Mutating a nanobody against a DUF1918 domain protein

The target was a DUF1918 domain-containing protein from the Terrabacteria group, and the sequence used may be a single domain of it. The binding site lay across several strands and their adjoining loops, a largely nonpolar surface with some polar and charged side chains.

Target sequence: MARFSKGQRVRATSGREGVITFVALPATISLSPLTVGETRSAFVQGYVVRFDGDDKPQDVRERELEAV

Starting nanobody (VHH): QVQLVETGGGLVQAGGSLRLSCAASGRTFSTYSMAWFRQAPGTEREFVALINSRRITLYADSVKGRFVISRDNDKNMAYLQMNSLKSEDTAIYYCGAAKTDSIFPLQQPESYDYWGQGTQVTVSS

Backbone model:
Amino acid sequence: MARFSKGQRVRATSGREGVITFVALPATISLSPLTVGETRSAFVQGYVVRFDGDDKPQDVRERELEAV
Amino acid sequence: QVQLVETGGGLVQAGGSLRLSCAASGRTFSTYSMAWFRQAPGTEREFVALINSRRITLYADSVKGRFVISRDNDKNMAYLQMNSLKSEDTAIYYCGAAKTDSIFPLQQPESYDYWGQGTQVTVSS
């Protein structure tokens, strides 16, 4: 289900590179509605990534990452 | 600084229910994310459930559908309703509080700034 594993090197859409430190349980999150009154949600795989040069890990969604 | 005290633990037969409470002292409870973790002897602290300051909830797969986390910001309380209890639910249950609302890191115990002393839950078969 998850595309990436703890310890795997990844690149974010920003171009920054880092290492997966945690593979999170996925969550259902709200999306912007396409029409007024519509409720939309998505099942999102998340990770915690420590980017090179940063002290603090960041939460990142799977769609924002690719393998290096 | 926040102090957390868990209550409501005890001995219960499999299939039974318990409700855990986490009383928080200190300022600005409504801005904290709250979670329950549990720890059986010889294991690491395991994520159970979280509710962030915006009331978004997430559950470990092992408890989904059986446990319900909630909060009462007027009373500075977080709750864990535990139904359909199983012997594998036996553990010390800890309440944690964190300043961040980020639901993916909040699944890790190191994201929590404050912990209670824990309350024992024992499920007999």

The structures were all modeled, so every effect on binding described here is a prediction rather than a measurement. Residues are numbered sequentially along each chain, not by an antibody scheme.

In the starting model, the binder's CDR3 residues F104, P105, Q107 and Q108 covered target F22, A24, L25, V44, G46, V48 and D59. Binder F47, in the framework, rested on target L25, and binder L58, in CDR2, on target A27. Each round made one mutation in the reference, the best binder so far, which at first was the starting nanobody.

Round 1 tested F104->L in CDR3, where the phenyl ring lay against target A24, V44, G46 and D59. The variant ranked far worse than the reference and was dropped. It could not be placed reliably on the target. Alanine and glycine leave room for a flat ring to approach the backbone, and branched leucine probably covered that surface poorly.

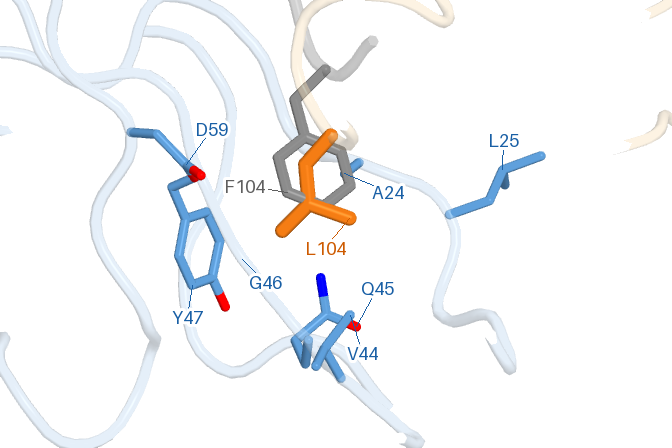
F104->L, with the old side chain in gray, the new one in orange, and target residues including A24, V44, G46 and D59 in blue. Each close-up shows one of several predicted models, with close polar atoms joined by dashes; only those that persist from model to model count as bonds in the text.

Round 2, F104->V, replaced the same ring over target A24 and G46. This was predicted to be strongly deleterious. No dependable pose emerged, and valine may simply have been too short to span the patch.

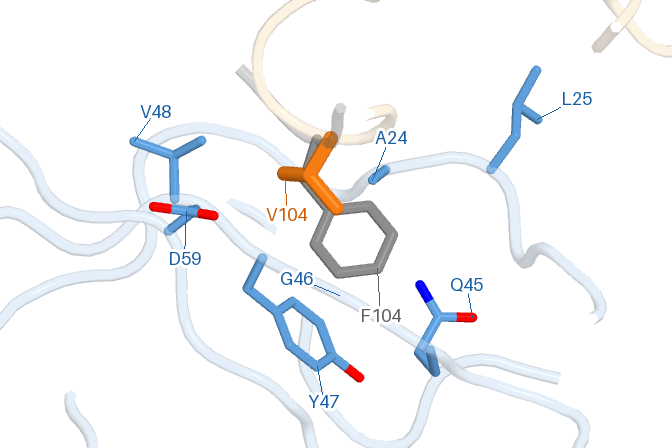
F104->V beside target A24, G46, V48 and D59.

Round 3 made Y59->F in CDR2, removing the hydroxyl from a tyrosine that only grazed target L25. The mutation was predicted to impair binding. The binder's placement became uncertain, which so marginal a contact did not explain.

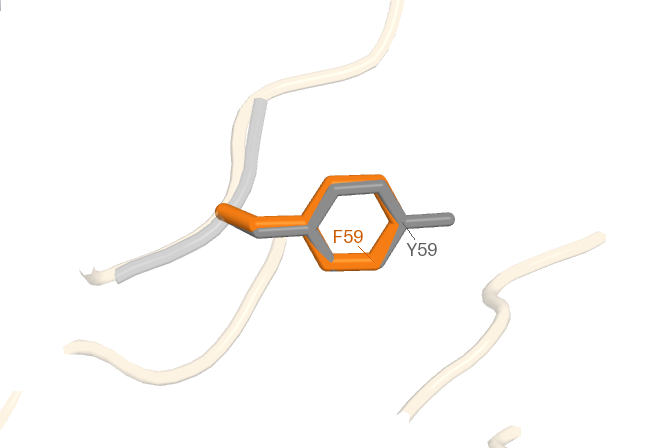
Y59->F laid onto the reference pose, with no target residue near enough to draw.

In round 4, F104->K put a flexible, positively charged side chain where the ring had met target A24, V44, G46 and D59. It ranked far worse, and no convincing complex formed. Any attraction to target D59 was presumably outweighed by losing the ring and bringing a charge onto a mostly nonpolar patch.

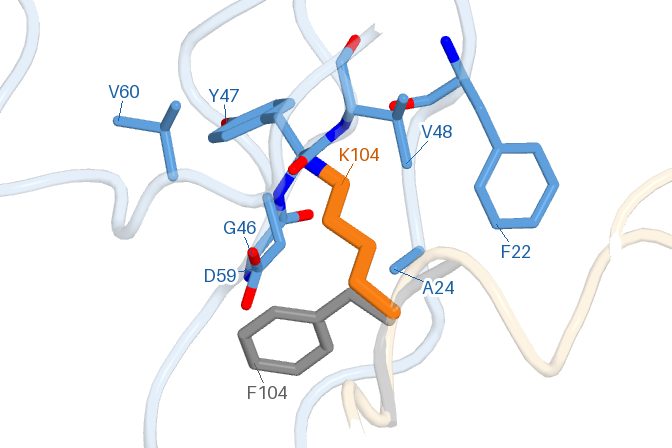
F104->K overlaid on the reference pose, near target A24, G46, V48 and D59.

Round 5 tried P105->E at a CDR3 proline that sat against target V48 and D59. The change was predicted to be deleterious. Its contacts could not be read with confidence, but a carboxylate would plausibly be repelled by the aspartate and make a poor partner for the valine.

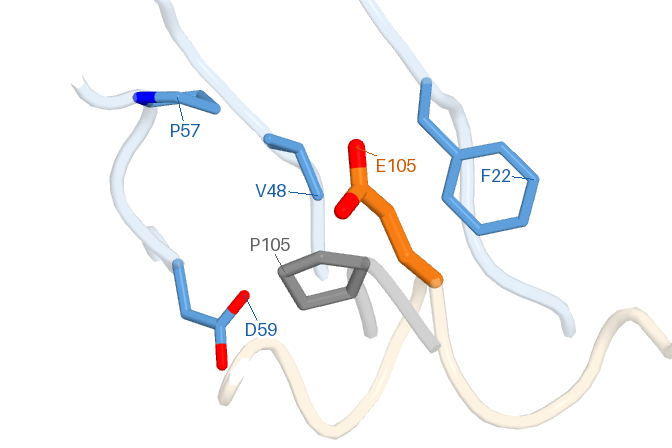
P105->E with target F22, V48, P57 and D59.

Round 6 introduced Q108->F in CDR3, where glutamine leaned on target F22. The variant ranked worse and had no well-defined pose. Two aromatic rings can stack, but the space or angle here may not have allowed it.

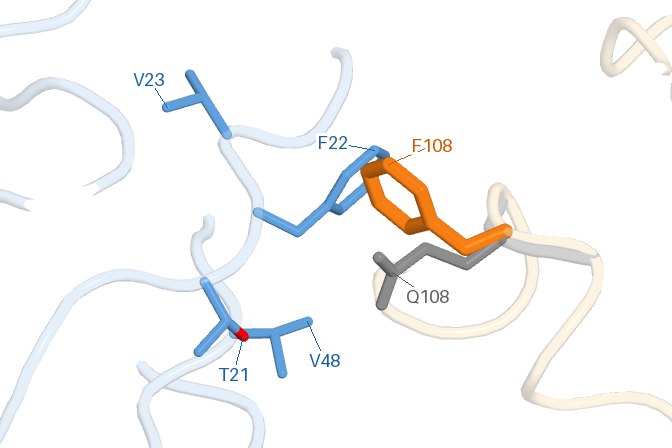
Q108->F superposed on the reference pose, by target T21, F22, V23 and V48.

Round 7, F104->W, enlarged the ring that covered target A24, V44, G46 and D59. This was predicted to impair binding, though less than leucine, valine or lysine had. The pose was again unreliable. The milder loss suggested that an aromatic face suited the patch, while the indole was too bulky to fit well.

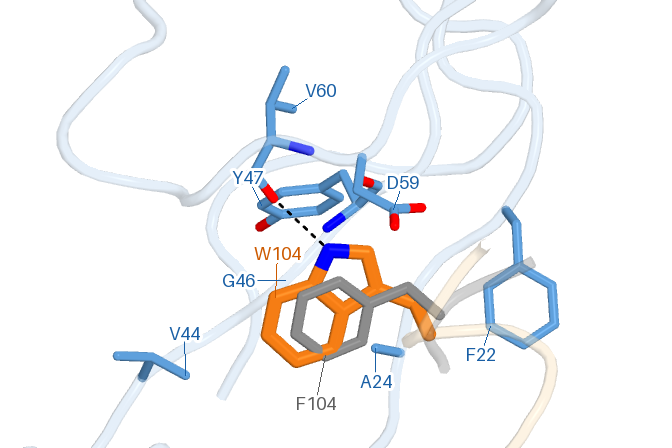
F104->W among target F22, A24, V44, G46 and D59.

Round 8 tested Q107->W. This CDR3 glutamine nestled against target F22, A24 and L25 and hydrogen-bonded to the L25 backbone. Tryptophan ranked worse, leaving the starting nanobody as the reference. No clear binding mode was found, perhaps because a rigid indole could not reproduce both the close fit and the hydrogen bond.

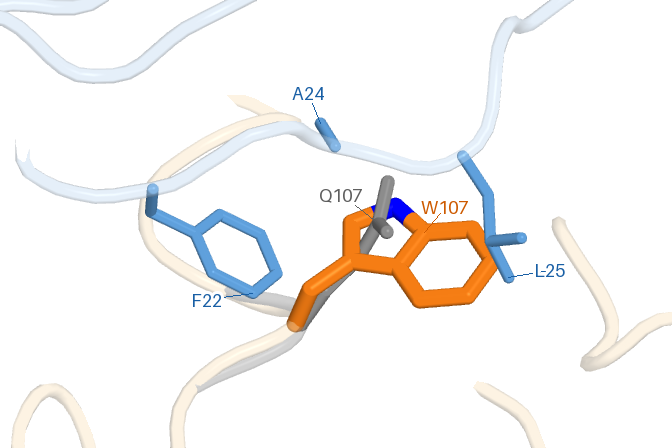
Q107->W laid onto the reference pose, with target F22, A24 and L25.

Round 9 made P105->F at the proline next to target V48 and D59. The mutation was predicted to improve binding, and the variant became the reference. Phenylalanine kept both contacts and extended to target P57 and Q58. Elsewhere in CDR3, binder S102 gained a hydrogen bond to target D59, and binder I103 settled against target A27. The larger side chain probably covered surface that proline could not reach, and lifting proline's backbone constraint may have let the loop seat more closely.

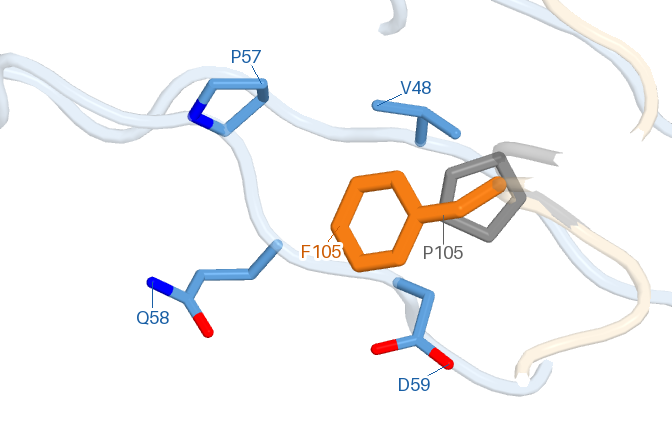
P105->F with target V48, P57, Q58 and D59.

Round 10 added Q107->D to the new reference, replacing the glutamine that touched target F22, A24 and L25 and bonded to the L25 backbone. The effect was predicted to be severely deleterious, and the model gave no trustworthy pose. Aspartate is shorter, charged and lacks the amide's hydrogen-bond donor, any of which could have hurt in this nonpolar setting.

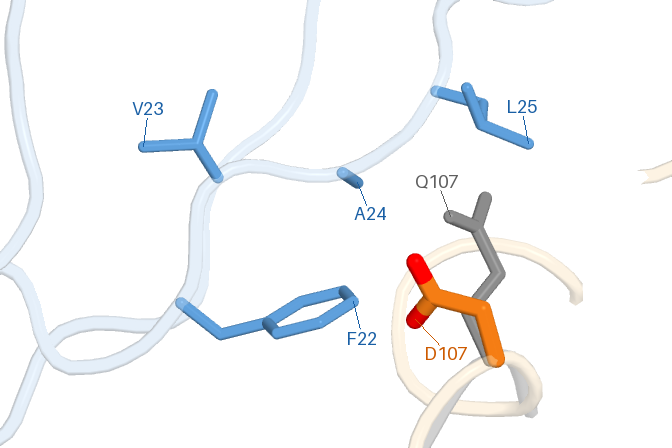
Q107->D overlaid on the reference pose, near target F22, V23, A24 and L25.

Round 11 repeated F104->L, now alongside binder F105, again removing the ring from target A24, V44, G46 and D59. It ranked far worse and could not be positioned with confidence. Apparently the neighboring phenylalanine could not stand in for this one.

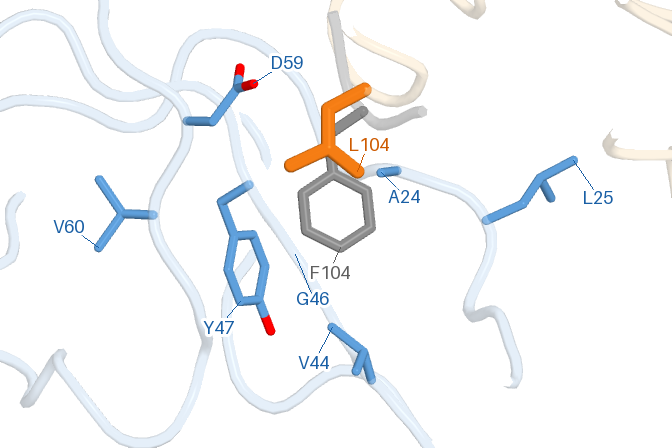
F104->L with target A24, L25, V44, G46 and D59.

In round 12, Q108->A cut the side chain resting on target F22 down to a methyl group. This was predicted to impair binding greatly. The pose became uncertain, suggesting that the glutamine contributed more than its modest contact implied.

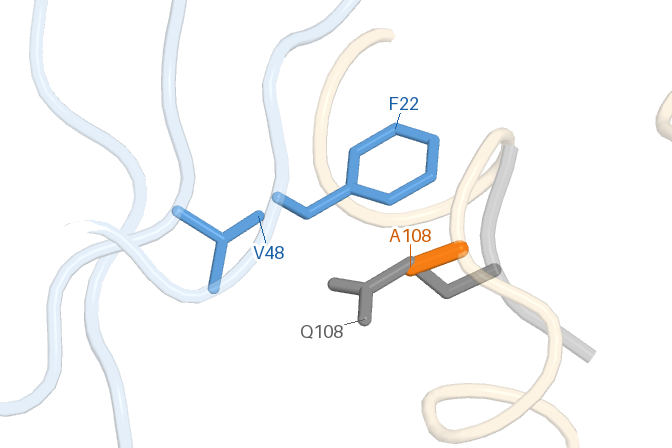
Q108->A next to target F22 and V48.

Round 13, Q108->Y, exchanged that same glutamine on target F22 for a ring with a polar tip. The variant ranked far worse, with no credible complex. As with phenylalanine, rigid bulk seemed a poor match for the position.

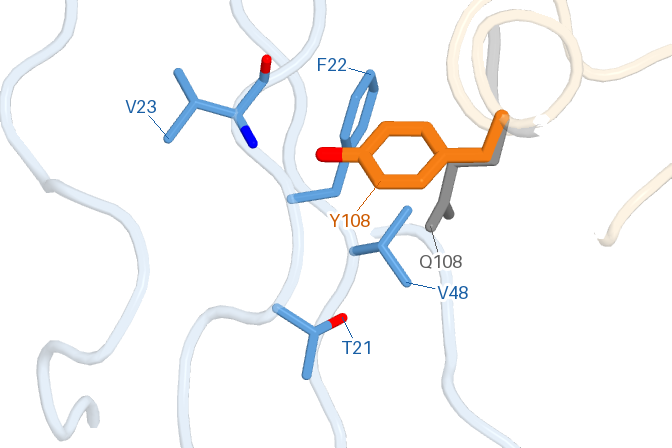
Q108->Y superposed on the reference pose, with target T21, F22, V23 and V48.

Round 14 tested I103->H at the CDR3 isoleucine lying against target A27. It was predicted to be strongly deleterious. Histidine only brushed target A27 and I29, and binder F105 lost its contacts with target Q58 and D59. The more polar ring likely sat poorly on this nonpolar spot, and the disturbance appeared to spread along the loop.

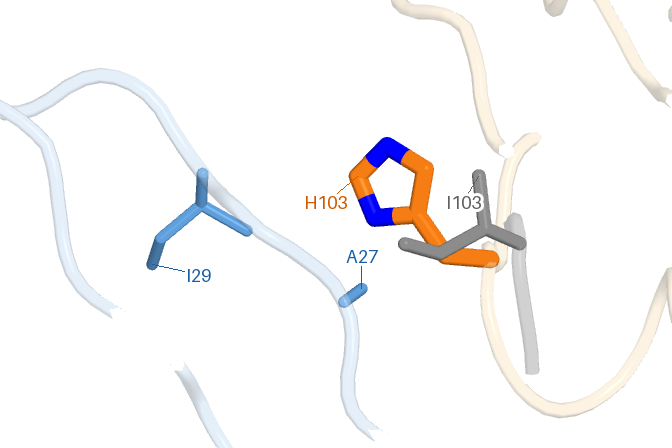
I103->H beside target A27 and I29.

Round 15, Q108->G, removed the side chain that met target F22 altogether. A large impairment of binding was predicted, and no reliable pose was obtained. Glycine's flexibility may have added to the loss, although the alanine result suggested that shortening the side chain was enough.

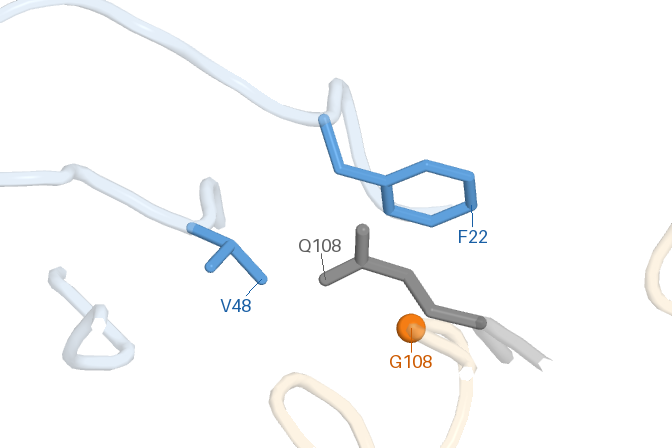
Q108->G with target F22 and V48.

Round 16 made L58->F in CDR2. In the current reference, this leucine only skimmed target L25 and P26. The variant ranked worse and was not kept. The ring did make fuller contact with target L25, P26 and A27, so the contacts did not account for the result. More packing did not guarantee a better design.

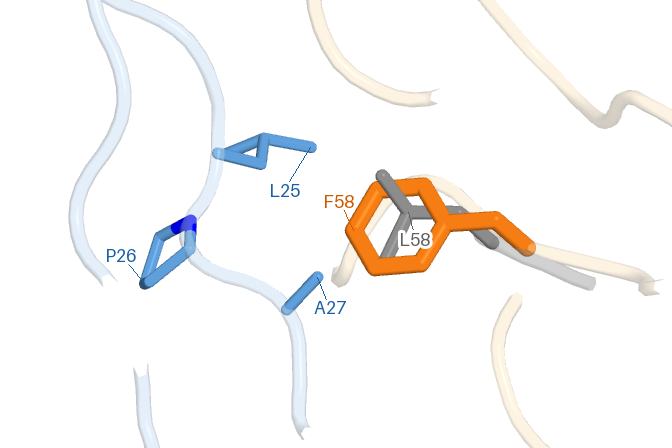
L58->F alongside target L25, P26 and A27.

Round 17 tried Y59->P at the CDR2 tyrosine that lightly touched target L25. It was predicted to be beneficial and joined P105->F in the reference. Proline touched target L25 just as lightly, leaving no direct explanation. Since phenylalanine here had ranked worse, the gain may have come from proline's effect on the backbone rather than from losing the hydroxyl.

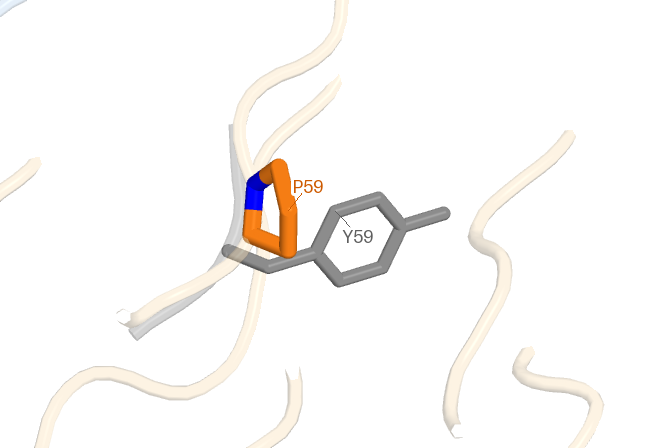
Y59->P, with no target residue close enough to be shown.

Round 18, F104->G, stripped away the ring that in this reference lay on target A24, G46 and D59. The variant ranked far worse and was discarded. Its placement was unresolved, consistent with an uncovered patch and a looser loop.

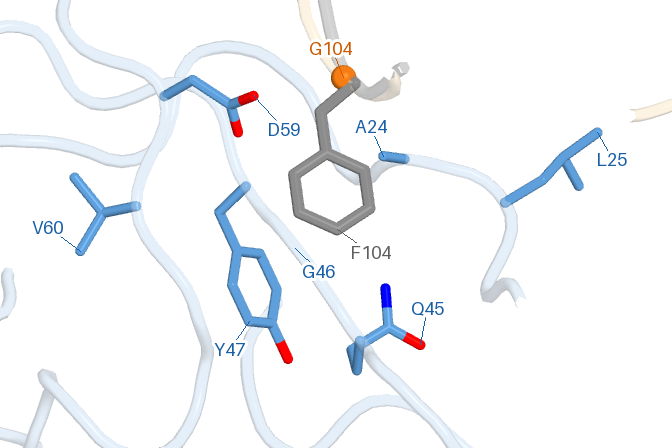
F104->G near target A24, L25, G46 and D59.

Round 19 introduced I56->D in CDR2, where isoleucine made only glancing contact with target T28. The variant ranked better and became the reference. Aspartate formed a hydrogen bond to target S30. Near these hydroxyl-bearing target residues, a hydrogen-bond acceptor was probably more useful than a hydrophobic side chain with little to rest on.

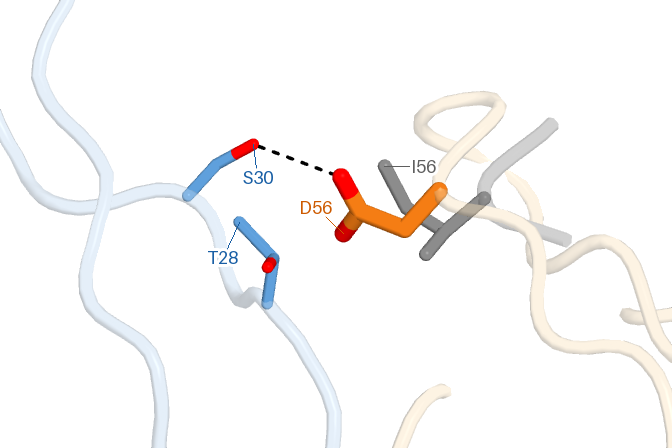
I56->D with target T28 and S30.

The best design overall was I56->D + Y59->P + P105->F. It ranked far better than the starting nanobody, and its interface was predicted with confidence.

Final sequence: QVQLVETGGGLVQAGGSLRLSCAASGRTFSTYSMAWFRQAPGTEREFVALINSRRDTLPADSVKGRFVISRDNDKNMAYLQMNSLKSEDTAIYYCGAAKTDSIFFLQQPESYDYWGQGTQVTVSS

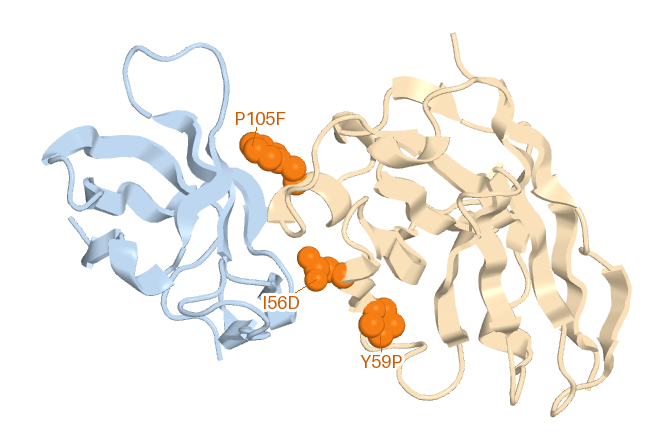
The whole final complex, with the target in pale blue, the binder in pale orange and the side chains that differ from the start as orange spheres.

The predictions favored an interface carried by CDR3, with adjacent phenylalanines: binder F104 over target A24, V44, G46 and D59, and binder F105 across target V48 and P57 through D59. They favored glutamine at binder 107, bonded to the target L25 backbone, and at binder 108, against target F22. Nonpolar binder I103 on target A27 and the hydrogen bond from binder S102 to target D59 completed the loop's contacts. Outside CDR3, the preferred binder kept F47 on target L25 and L58 on target A27, offered target S30 an acceptor from position 56, and had proline at 59, possibly for backbone shape.

On the binder, the predictions argued against smaller, charged or bulkier replacements for F104, an acid at 105 or 107, tryptophan at 107, histidine at 103, phenylalanine at 58 or 59, and either trimming Q108 or making it aromatic.